# Fitting an antibody to an acidic face of glutaredoxin 2

This site on glutaredoxin 2 from Exiguobacterium poses an awkward chemical problem. A helix sets phenylalanines among aspartates and glutamates, with more acid on a nearby strand, so a binder must cover greasy rings without stranding carboxylates away from water. All structures and binding effects here come from calculation, not experiment.

Target sequence: MMPSKEHTTLTLYSRPGCTLCEEAAFLLDFVLDEFPDWTFEEVNIEEDAALSLRFLYEIPVVMHQSEIWSYGKFETETIRNRLLEKS

Starting antibody Fv: VH: EVQLVESGAEVKKPGSSVKVSCMASGGRISDHIISWVRQAPGQGLEWMGGIILSSGTTNYAQKFQGRVTITADASTSTVYMELSSLRSEDTAVYYCARAYPFRLFSKNPGPITVWGQGTTVTVSS VL: QSALTQPASLSGSPGQSITISCSGSSSDIGDDNYVSWYQQHPGKAPKLIIYDDSNRLSGVSDRLSGSKSGTTASLTISGLQAEDEADYYCSSYLDNDRYVFGGGTKLTVL

Folding the sequences together gives this model.
Amino acid sequence: MMPSKEHTTLTLYSRPGCTLCEEAAFLLDFVLDEFPDWTFEEVNIEEDAALSLRFLYEIPVVMHQSEIWSYGKFETETIRNRLLEKS
Amino acid sequence: EVQLVESGAEVKKPGSSVKVSCMASGGRISDHIISWVRQAPGQGLEWMGGIILSSGTTNYAQKFQGRVTITADASTSTVYMELSSLRSEDTAVYYCARAYPFRLFSKNPGPITVWGQGTTVTVSS
Amino acid sequence: QSALTQPASLSGSPGQSITISCSGSSSDIGDDNYVSWYQQHPGKAPKLIIYDDSNRLSGVSDRLSGSKSGTTASLTISGLQAEDEADYYCSSYLDNDRYVFGGGTKLTVL
Repeated sequence: MMPSKEHTTLTLYSRPGCTLCEEAAFLLDFVLDEFPDWTFEEVNIEEDAALSLRFLYEIPVVMHQSEIWSYGKFETETIRNRLLEKS
Repeated sequence: EVQLVESGAEVKKPGSSVKVSCMASGGRISDHIISWVRQAPGQGLEWMGGIILSSGTTNYAQKFQGRVTITADASTSTVYMELSSLRSEDTAVYYCARAYPFRLFSKNPGPITVWGQGTTVTVSS
Repeated sequence: QSALTQPASLSGSPGQSITISCSGSSSDIGDDNYVSWYQQHPGKAPKLIIYDDSNRLSGVSDRLSGSKSGTTASLTISGLQAEDEADYYCSSYLDNDRYVFGGGTKLTVL
């Protein structure tokens, strides 16, 4: 039985020019190769004033549904462990 | 778990063409860049060109412009590289290679993280 | 005729440190480009070890480190071991989704 799409989709909050966000996108893509049922979407916080206010100093932020899994420098093992818990 | 599986070895005569396939399995590939990199015997790696799978956009190294064609078939998750007008110096191992494209605002693509096993193409009389 | 220049070969004894250089033009290595390093054992496909100039991929030994200064990138391997014997390639990722590679360095551990 496959989980619903929203159960296996992460959100990466980022912005243009954010070097840590570029690294986070790459590392998230890399770790998700181990979890083929999972995917992620990138959201540019600059396109939404509320997102900018919430996340400006926290990006990159990895979120699953309403729970923040990671912020700041991406740590691959932290995300892998969260994915293992959901598997 | 992502694998790139290339077609089998080929022996070709000078002047002919070769078409190597690269099929992705076990993962996500639709948003990635697939490049072709070759390695002549005892020599280094040489980038030939690549395709952005989401848009179908191709870019080729100047050395190969006019002789190489890269295409993709999304329904089979397969990328093809065709090299025409073969010469003996085209004898090499041909790798397909996957990289993450920067999705929002990147100057450059990401590094290559997945490589095919390589396809040996031998060009001899 | 590779765009990036590496020494063709280097050697070292077990336990020593070595540094492999990778130099290019300012358009191929510079502030706007990232360099990656690949290790290739005989008969195998290349494997990514260092990305974005200095970051080790998960599972790569902390004996390997990368750096970049001006138009020269460097891979340093400390505490040389037999399994480090391989070919090493630097690569720069460029605009228009292009890549360039160094000519490769054969590392021998004696």

Antibody residues are marked HC (heavy chain) or LC (light chain) and numbered sequentially along each chain. Unmarked residues belong to the target.

At the outset, HC Arg28 and HC Arg98 form salt bridges with Asp29 and Asp33. CDR-H3 reaches from Phe26 and Phe30 across to Glu42, Asn44 and Pro16, while the light chain hydrogen-bonds to Glu23. Each step is compared with the working design, the best so far.

## Step 1

HC Y100I, HC F102Y, LC Y34F and LC N55D together underperform in silico. No reliable pose emerges, so explanations are tentative. HC Tyr100 loses the ring that lay against Ala25, Phe26 and Asp29, and LC Asn55, a hydrogen-bond partner of Glu23, becomes an acid that may repel it.

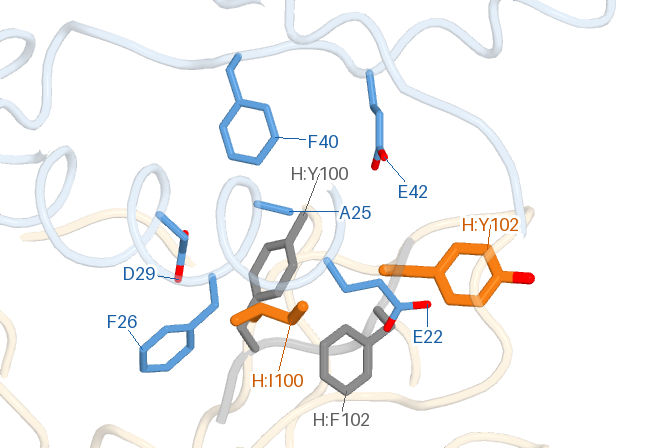
HC Y100I and HC F102Y near Ala25, Phe26 and Asp29, with old side chains gray, new ones orange and target residues blue. In every panel, a dashed line is a polar contact in that particular model; some don't hold up in repeat predictions, and the text doesn't count them.

## Step 2

Pairing HC Y100F with HC G110T gives a poorer predicted binder, again without a dependable pose. The first removes a hydroxyl beside the helix, and the second restricts the CDR-H3 backbone where it had no steady contact. The starting contacts do not explain the loss.

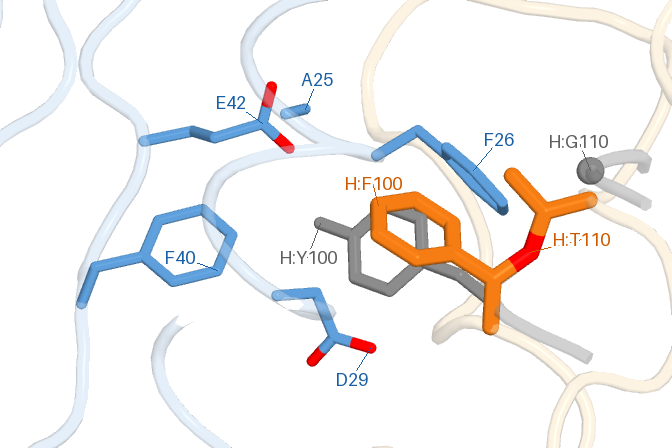
HC Y100F and HC G110T with Ala25, Phe26 and Asp29.

## Step 3

HC H32N with HC F105S is predicted to be deleterious. The complex cannot be placed with confidence, but both residues had jobs: HC His32 hydrogen-bonded to Asp29, and HC Phe105 rested on Pro16 and Asn44. Serine is probably too small to replace that ring.

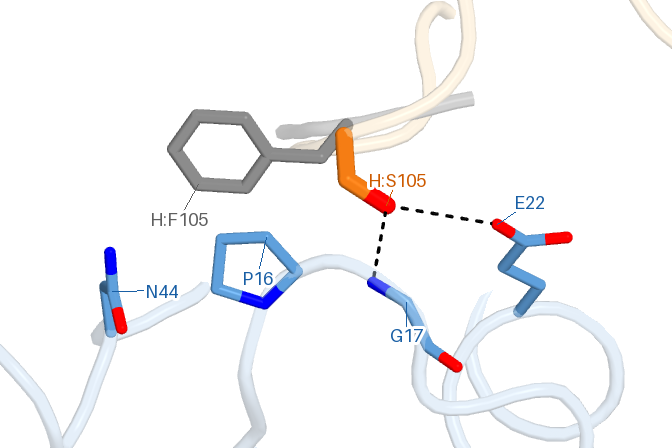
HC F105S beside Pro16 and Asn44.

## Step 4

The variant with HC G27Q, HC S106K, LC Y34E and LC N55Q underperforms in silico, and its pose is uncertain. LC Tyr34 grazed Glu22, so a glutamate there may meet repulsion. The hydrogen bond from LC Asn55 to Glu23 is also at risk.

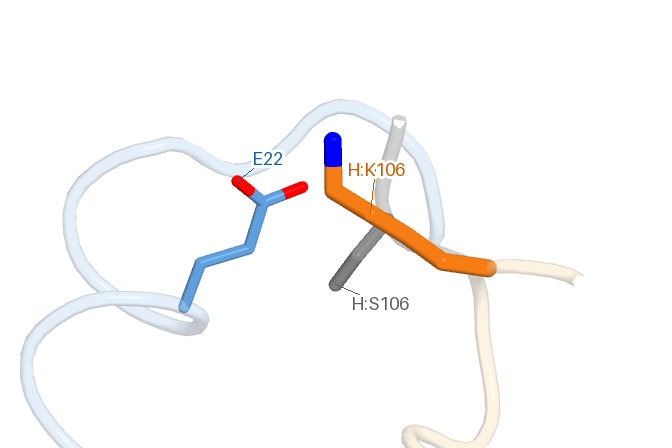
HC S106K near Glu22.

## Step 5

HC G26S plus LC Y51K is predicted to be neutral, so the starting design stays. The framework lysine turns the tyrosine's hydrogen bond to Glu23 into a salt bridge and still touches Phe26, but gives up Leu27. HC Tyr100 leaves Phe26 and bonds to Glu42, and LC Leu57 leaves Phe30. Polar gains may simply offset lost packing.

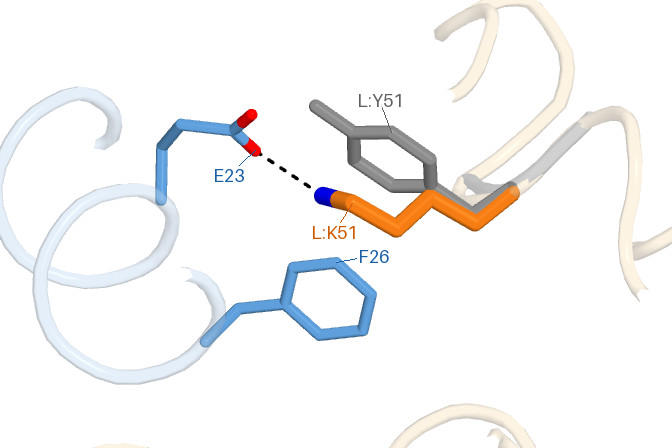
LC Y51K with Glu23 and Phe26, the old binder laid onto the new pose.

## Step 6

HC F102K, HC S106A, HC G110T and LC Y51K yield a far better predicted binder, which becomes the working design. HC Thr110, in CDR-H3, packs against Phe26 where glycine offered nothing. LC Lys51 also meets that ring, this time without bridging to Glu23. HC Tyr100 trades Ala25 for Phe30 and Asp33, hydrogen-bonding to the latter, while HC His32 loses its bond to Asp29.

HC Lys102 makes no steady contact, though its charge may suit the acidic surface, and HC Ala106 only brushes Glu22. Better coverage of the helix is a plausible explanation, but no single mutation earns the credit: HC G110T and LC Y51K each appeared earlier, in other company, without a gain.

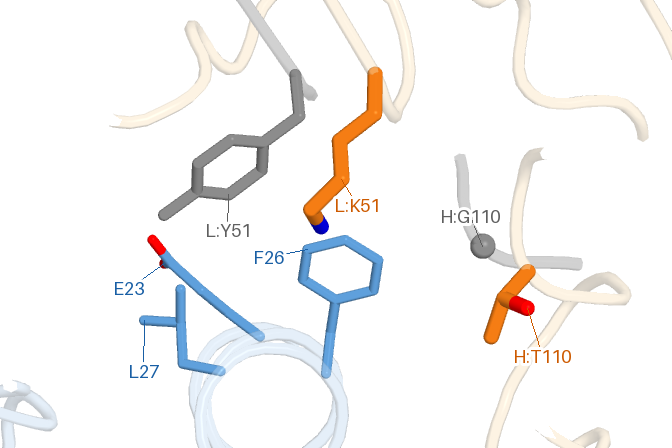
LC Y51K and HC G110T around Glu23, Phe26 and Leu27.

## Step 7

HC Y100H and HC L104F make a poorer predicted binder. Histidine keeps only Asp29 from the tyrosine's broad footprint. The phenylalanine spreads over Glu42, Val43 and Asn44 but loses the leucine's backbone hydrogen bond to Glu42. HC Arg103 also loses the salt bridge it makes with Asp29 in the working design, and the extra strand packing apparently cannot compensate.

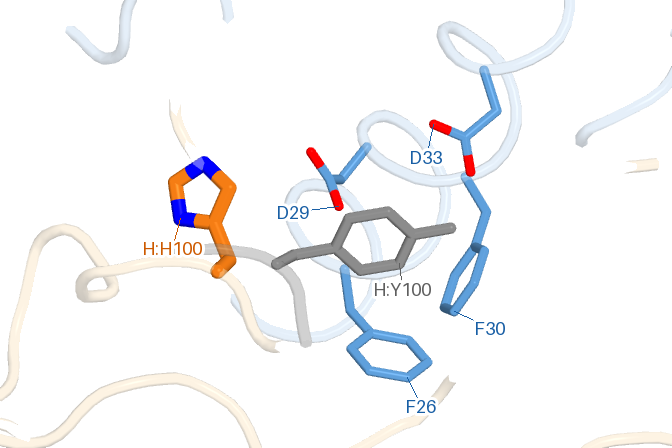
HC Y100H against Phe26, Asp29, Phe30 and Asp33.

## Step 8

With HC S55D and HC I112M, the antibody outperforms the working design in silico and replaces it. Neither position, in CDR-H2 and CDR-H3 respectively, steadily touches the target before or after. LC Tyr34 gains packing against Glu22, so the effect may be indirect; the contacts say little more.

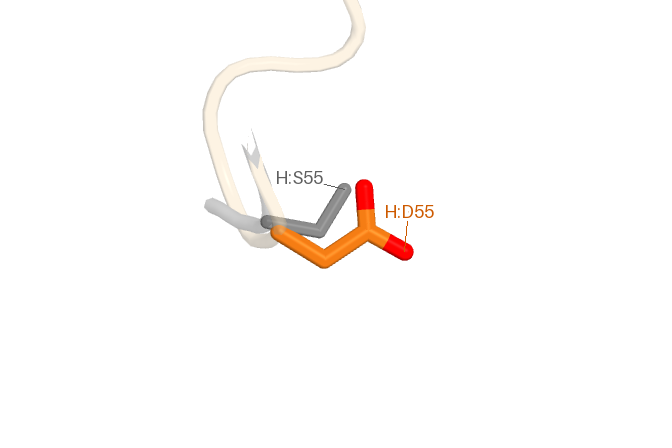
HC S55D, with no target residue near enough to be drawn.

## Step 9

HC Y100A, HC R103Y, HC T110Y and LC K51V are predicted to be strongly deleterious, and no credible pose remains. Three of these positions surrounded Phe26, and the fourth supplied the charge for Asp29. Disturbing both kinds of contact at once is the likely cost.

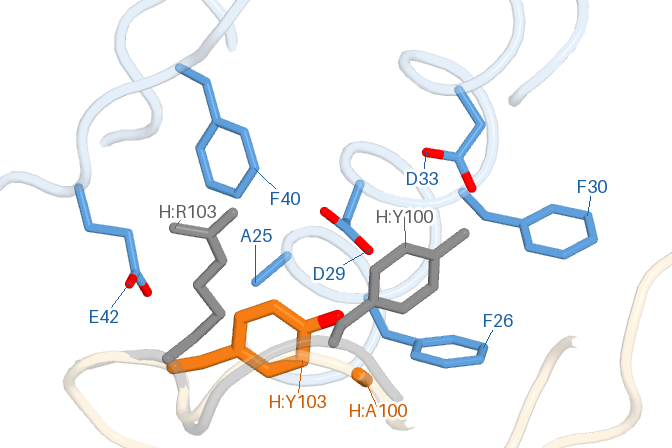
HC R103Y and HC Y100A with Phe26, Asp29, Asp33 and Glu42.

## Step 10

Combining HC Y100K, HC L104E, HC F105W and LC Y34H produces a poorer predicted binder, with a shifted pose. HC Lys100 bridges to Asp29 but abandons Phe26 and Phe30, and HC Arg103 loses its own bridge. The tryptophan keeps Pro16 and Asn44, while HC Glu104 lands near the like charge of Glu47. LC His34 drops the tyrosine's hydrogen bond to Glu22. The new ion pair seems a poor exchange for all this.

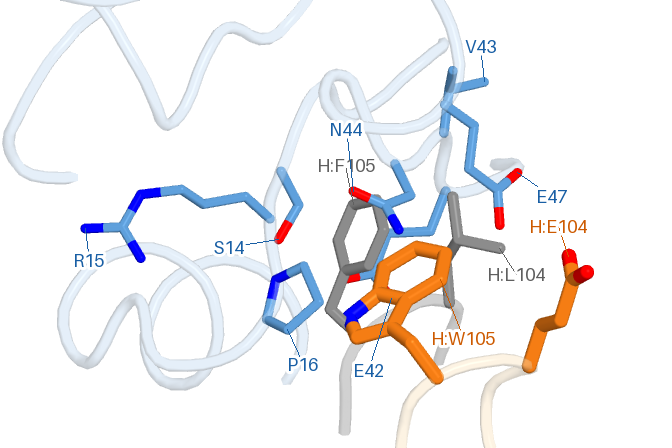
HC F105W and HC L104E near Pro16, Glu42, Asn44 and Glu47, the old binder laid onto the new pose.

## Step 11

HC Y100N with HC R103Q underperforms in silico. The amides hydrogen-bond to the backbone of Phe26 and Glu22 respectively, but the aromatic packing and the bridge from HC Arg103 are gone. HC Arg28 picks up Asp29 instead. Neutral polar groups appear not to make up for the ring and the charge.

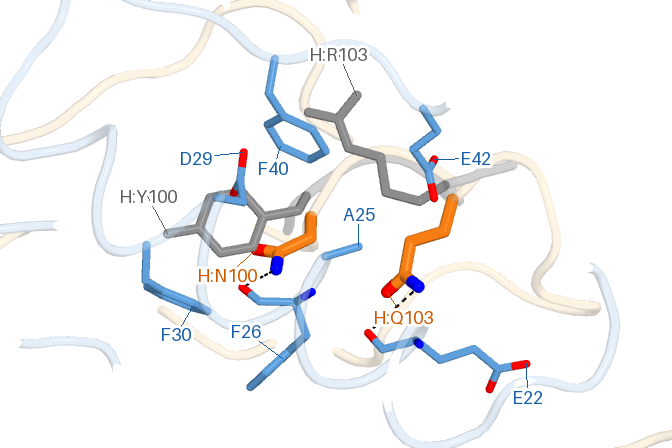
HC Y100N and HC R103Q with Glu22, Phe26 and Asp29.

## Step 12

The pair HC R28Y and LC Y34M is predicted to be deleterious. By now HC Arg28 only skims Pro36, Trp38 and Thr39, and neither replacement holds a contact. Glu22 loses its hydrogen bonds to LC Tyr34 and the backbone of HC Lys107. That may be the cost, though removing a positive charge could matter too.

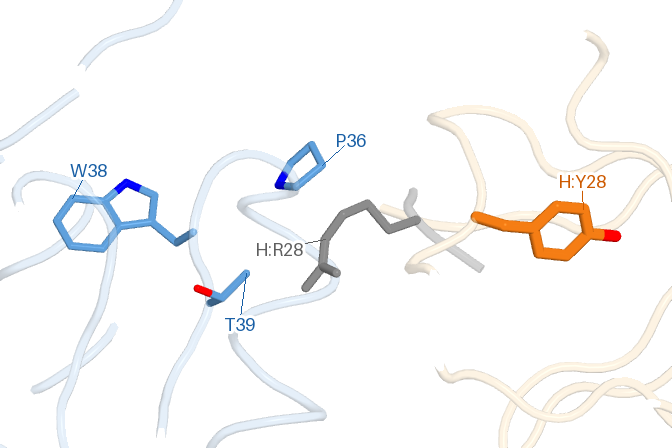
HC R28Y near Pro36, Trp38 and Thr39.

## Step 13

HC Y100D, HC R103S, HC L104D and LC N55Q give a much poorer predicted binder. Its pose is unresolved, but the mutations put acids where the antibody faced Asp29, Asp33 and Glu42 and remove a compensating arginine. Repulsion is a reasonable inference.

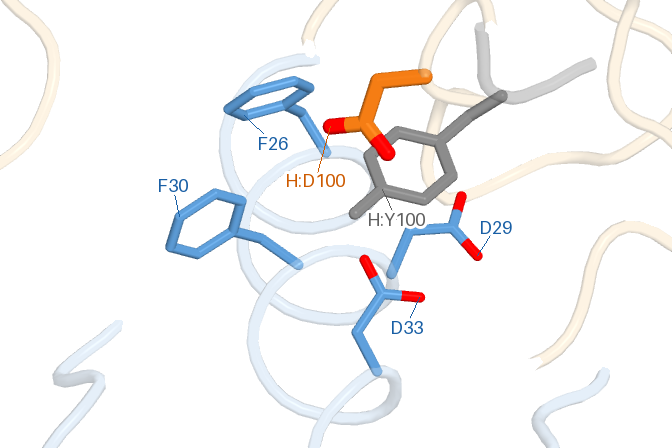
HC Y100D with Phe26, Asp29, Phe30 and Asp33, the variant laid onto the earlier design's pose.

## Step 14

Together, HC Y100L, HC L104R, HC K107G and HC T110G underperform in silico. The pose shifts, and HC Leu100 reaches Phe26 and Asp29 but not Phe30 or Asp33. HC Arg104 finds no steady partner despite the nearby acids, and the glycines give up the bond to Glu22 and packing on Phe26. The loop appears to loosen along its length.

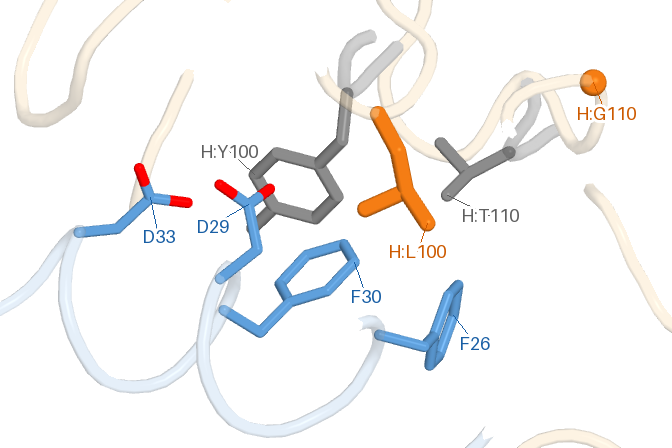
HC Y100L and HC T110G with Phe26, Asp29, Phe30 and Asp33.

## Step 15

The set HC Y100D, HC R103K, HC K107R and HC T110R is predicted to be highly deleterious, leaving no trustworthy pose. Added positive charge does not rescue it. An aspartate facing Asp29 and Asp33, or a bulky arginine crowding Phe26, could be responsible.

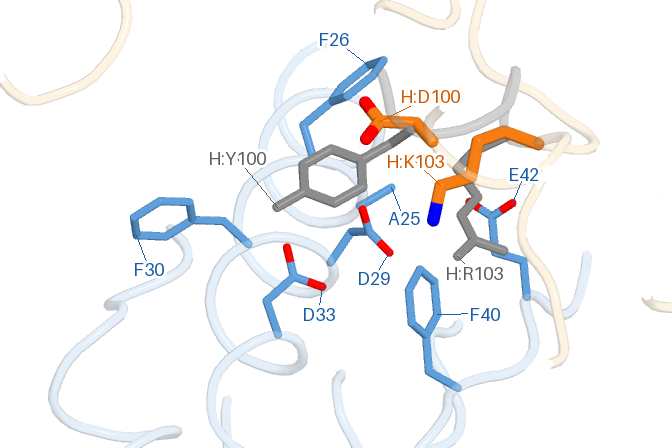
HC R103K and HC Y100D with Phe26, Asp29, Asp33 and Glu42.

## Step 16

HC Y100E plus HC L104V underperforms by a wide margin in silico. The glutamate still touches Phe26 but sits close to Asp29, which supports the suspicion of repulsion. Valine hardly reaches Glu42, and the backbone hydrogen bond there disappears.

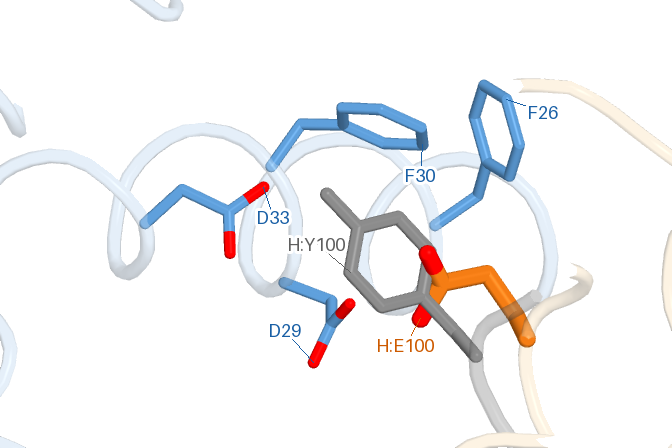
HC Y100E beside Phe26, Asp29, Phe30 and Asp33.

## Step 17

HC G26S with HC Y100F is predicted to be neutral and is not carried forward. The CDR-H1 serine makes no steady contact. HC Phe100 keeps the packing on Phe26, Asp29, Phe30 and Asp33 without the hydrogen bond, suggesting that here the ring matters more than the hydroxyl. Step 2 included the same swap in another background and underperformed, so this tolerance may depend on context.

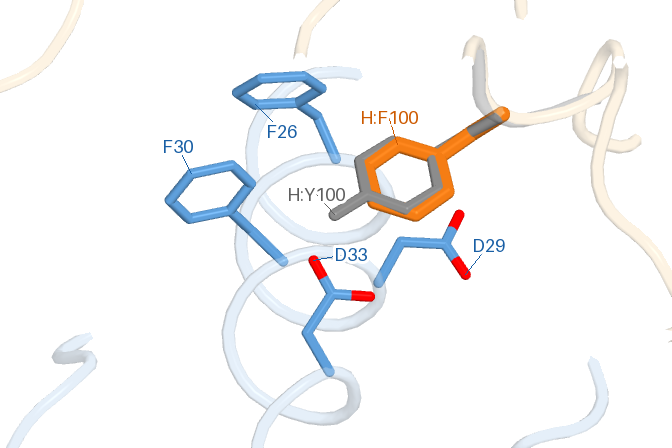
HC Y100F against Phe26, Asp29, Phe30 and Asp33.

## Step 18

HC Y100E and HC A106I make a far poorer predicted binder, with no convincing pose. HC Ala106 only grazed Glu22, and isoleucine might crowd it. The acid at HC position 100 is the stronger suspect, since every variant carrying one suffers a large predicted loss.

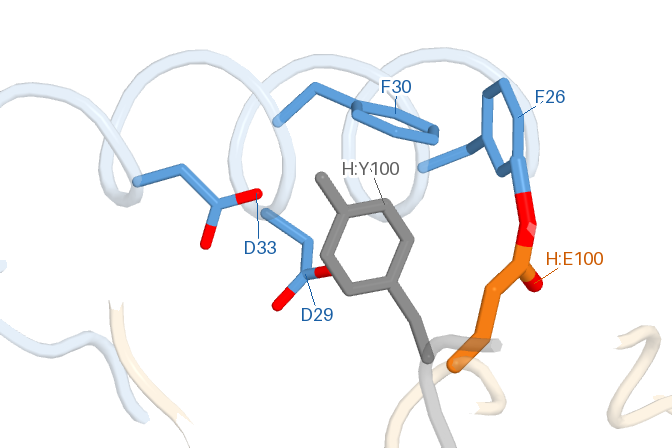
HC Y100E with Phe26, Asp29, Phe30 and Asp33.

## The final design

The best design is that of step 8, carrying HC S55D, HC F102K, HC S106A, HC G110T, HC I112M and LC Y51K. It is a far better predicted binder than the start, with a moderately confident interface.

Final sequence: VH: EVQLVESGAEVKKPGSSVKVSCMASGGRISDHIISWVRQAPGQGLEWMGGIILSDGTTNYAQKFQGRVTITADASTSTVYMELSSLRSEDTAVYYCARAYPKRLFAKNPTPMTVWGQGTTVTVSS VL: QSALTQPASLSGSPGQSITISCSGSSSDIGDDNYVSWYQQHPGKAPKLIIKDDSNRLSGVSDRLSGSKSGTTASLTISGLQAEDEADYYCSSYLDNDRYVFGGGTKLTVL

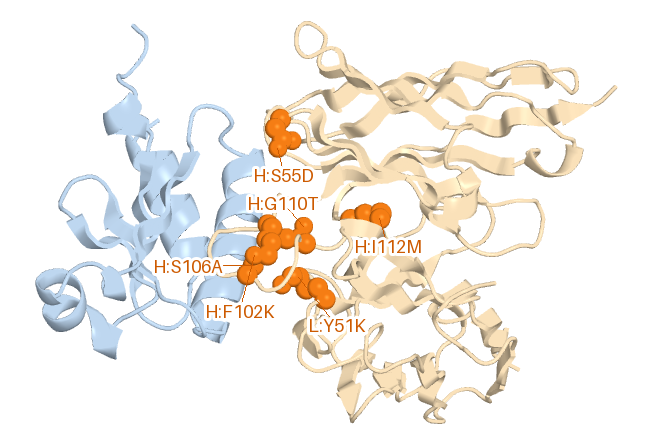
The whole final complex, target pale blue and binder pale orange, with side chains that differ from the start as orange spheres.

## What this target wants

The predictions favor a tyrosine, or in the final background a phenylalanine, at HC position 100, spanning Phe26, Asp29, Phe30 and Asp33. Further cover for Phe26 comes from HC Thr110, HC Thr113, LC Lys51 and LC Leu57. The helix aspartates call for well-placed arginines: HC Arg103 for Asp29 and HC Arg98 for Asp33.

Toward the edges, the models favor HC Leu104 on Glu42, an aromatic at HC position 105 over Pro16 and Asn44, and hydrogen bonds to Glu22 from LC Tyr34 and the HC Lys107 backbone.

Because mutations always came in groups, these preferences are inferences. The predictions argue most clearly against an acid at HC position 100, and more tentatively against acids at HC position 104, replacing HC Arg103, or trading aromatic packing for an extra polar contact.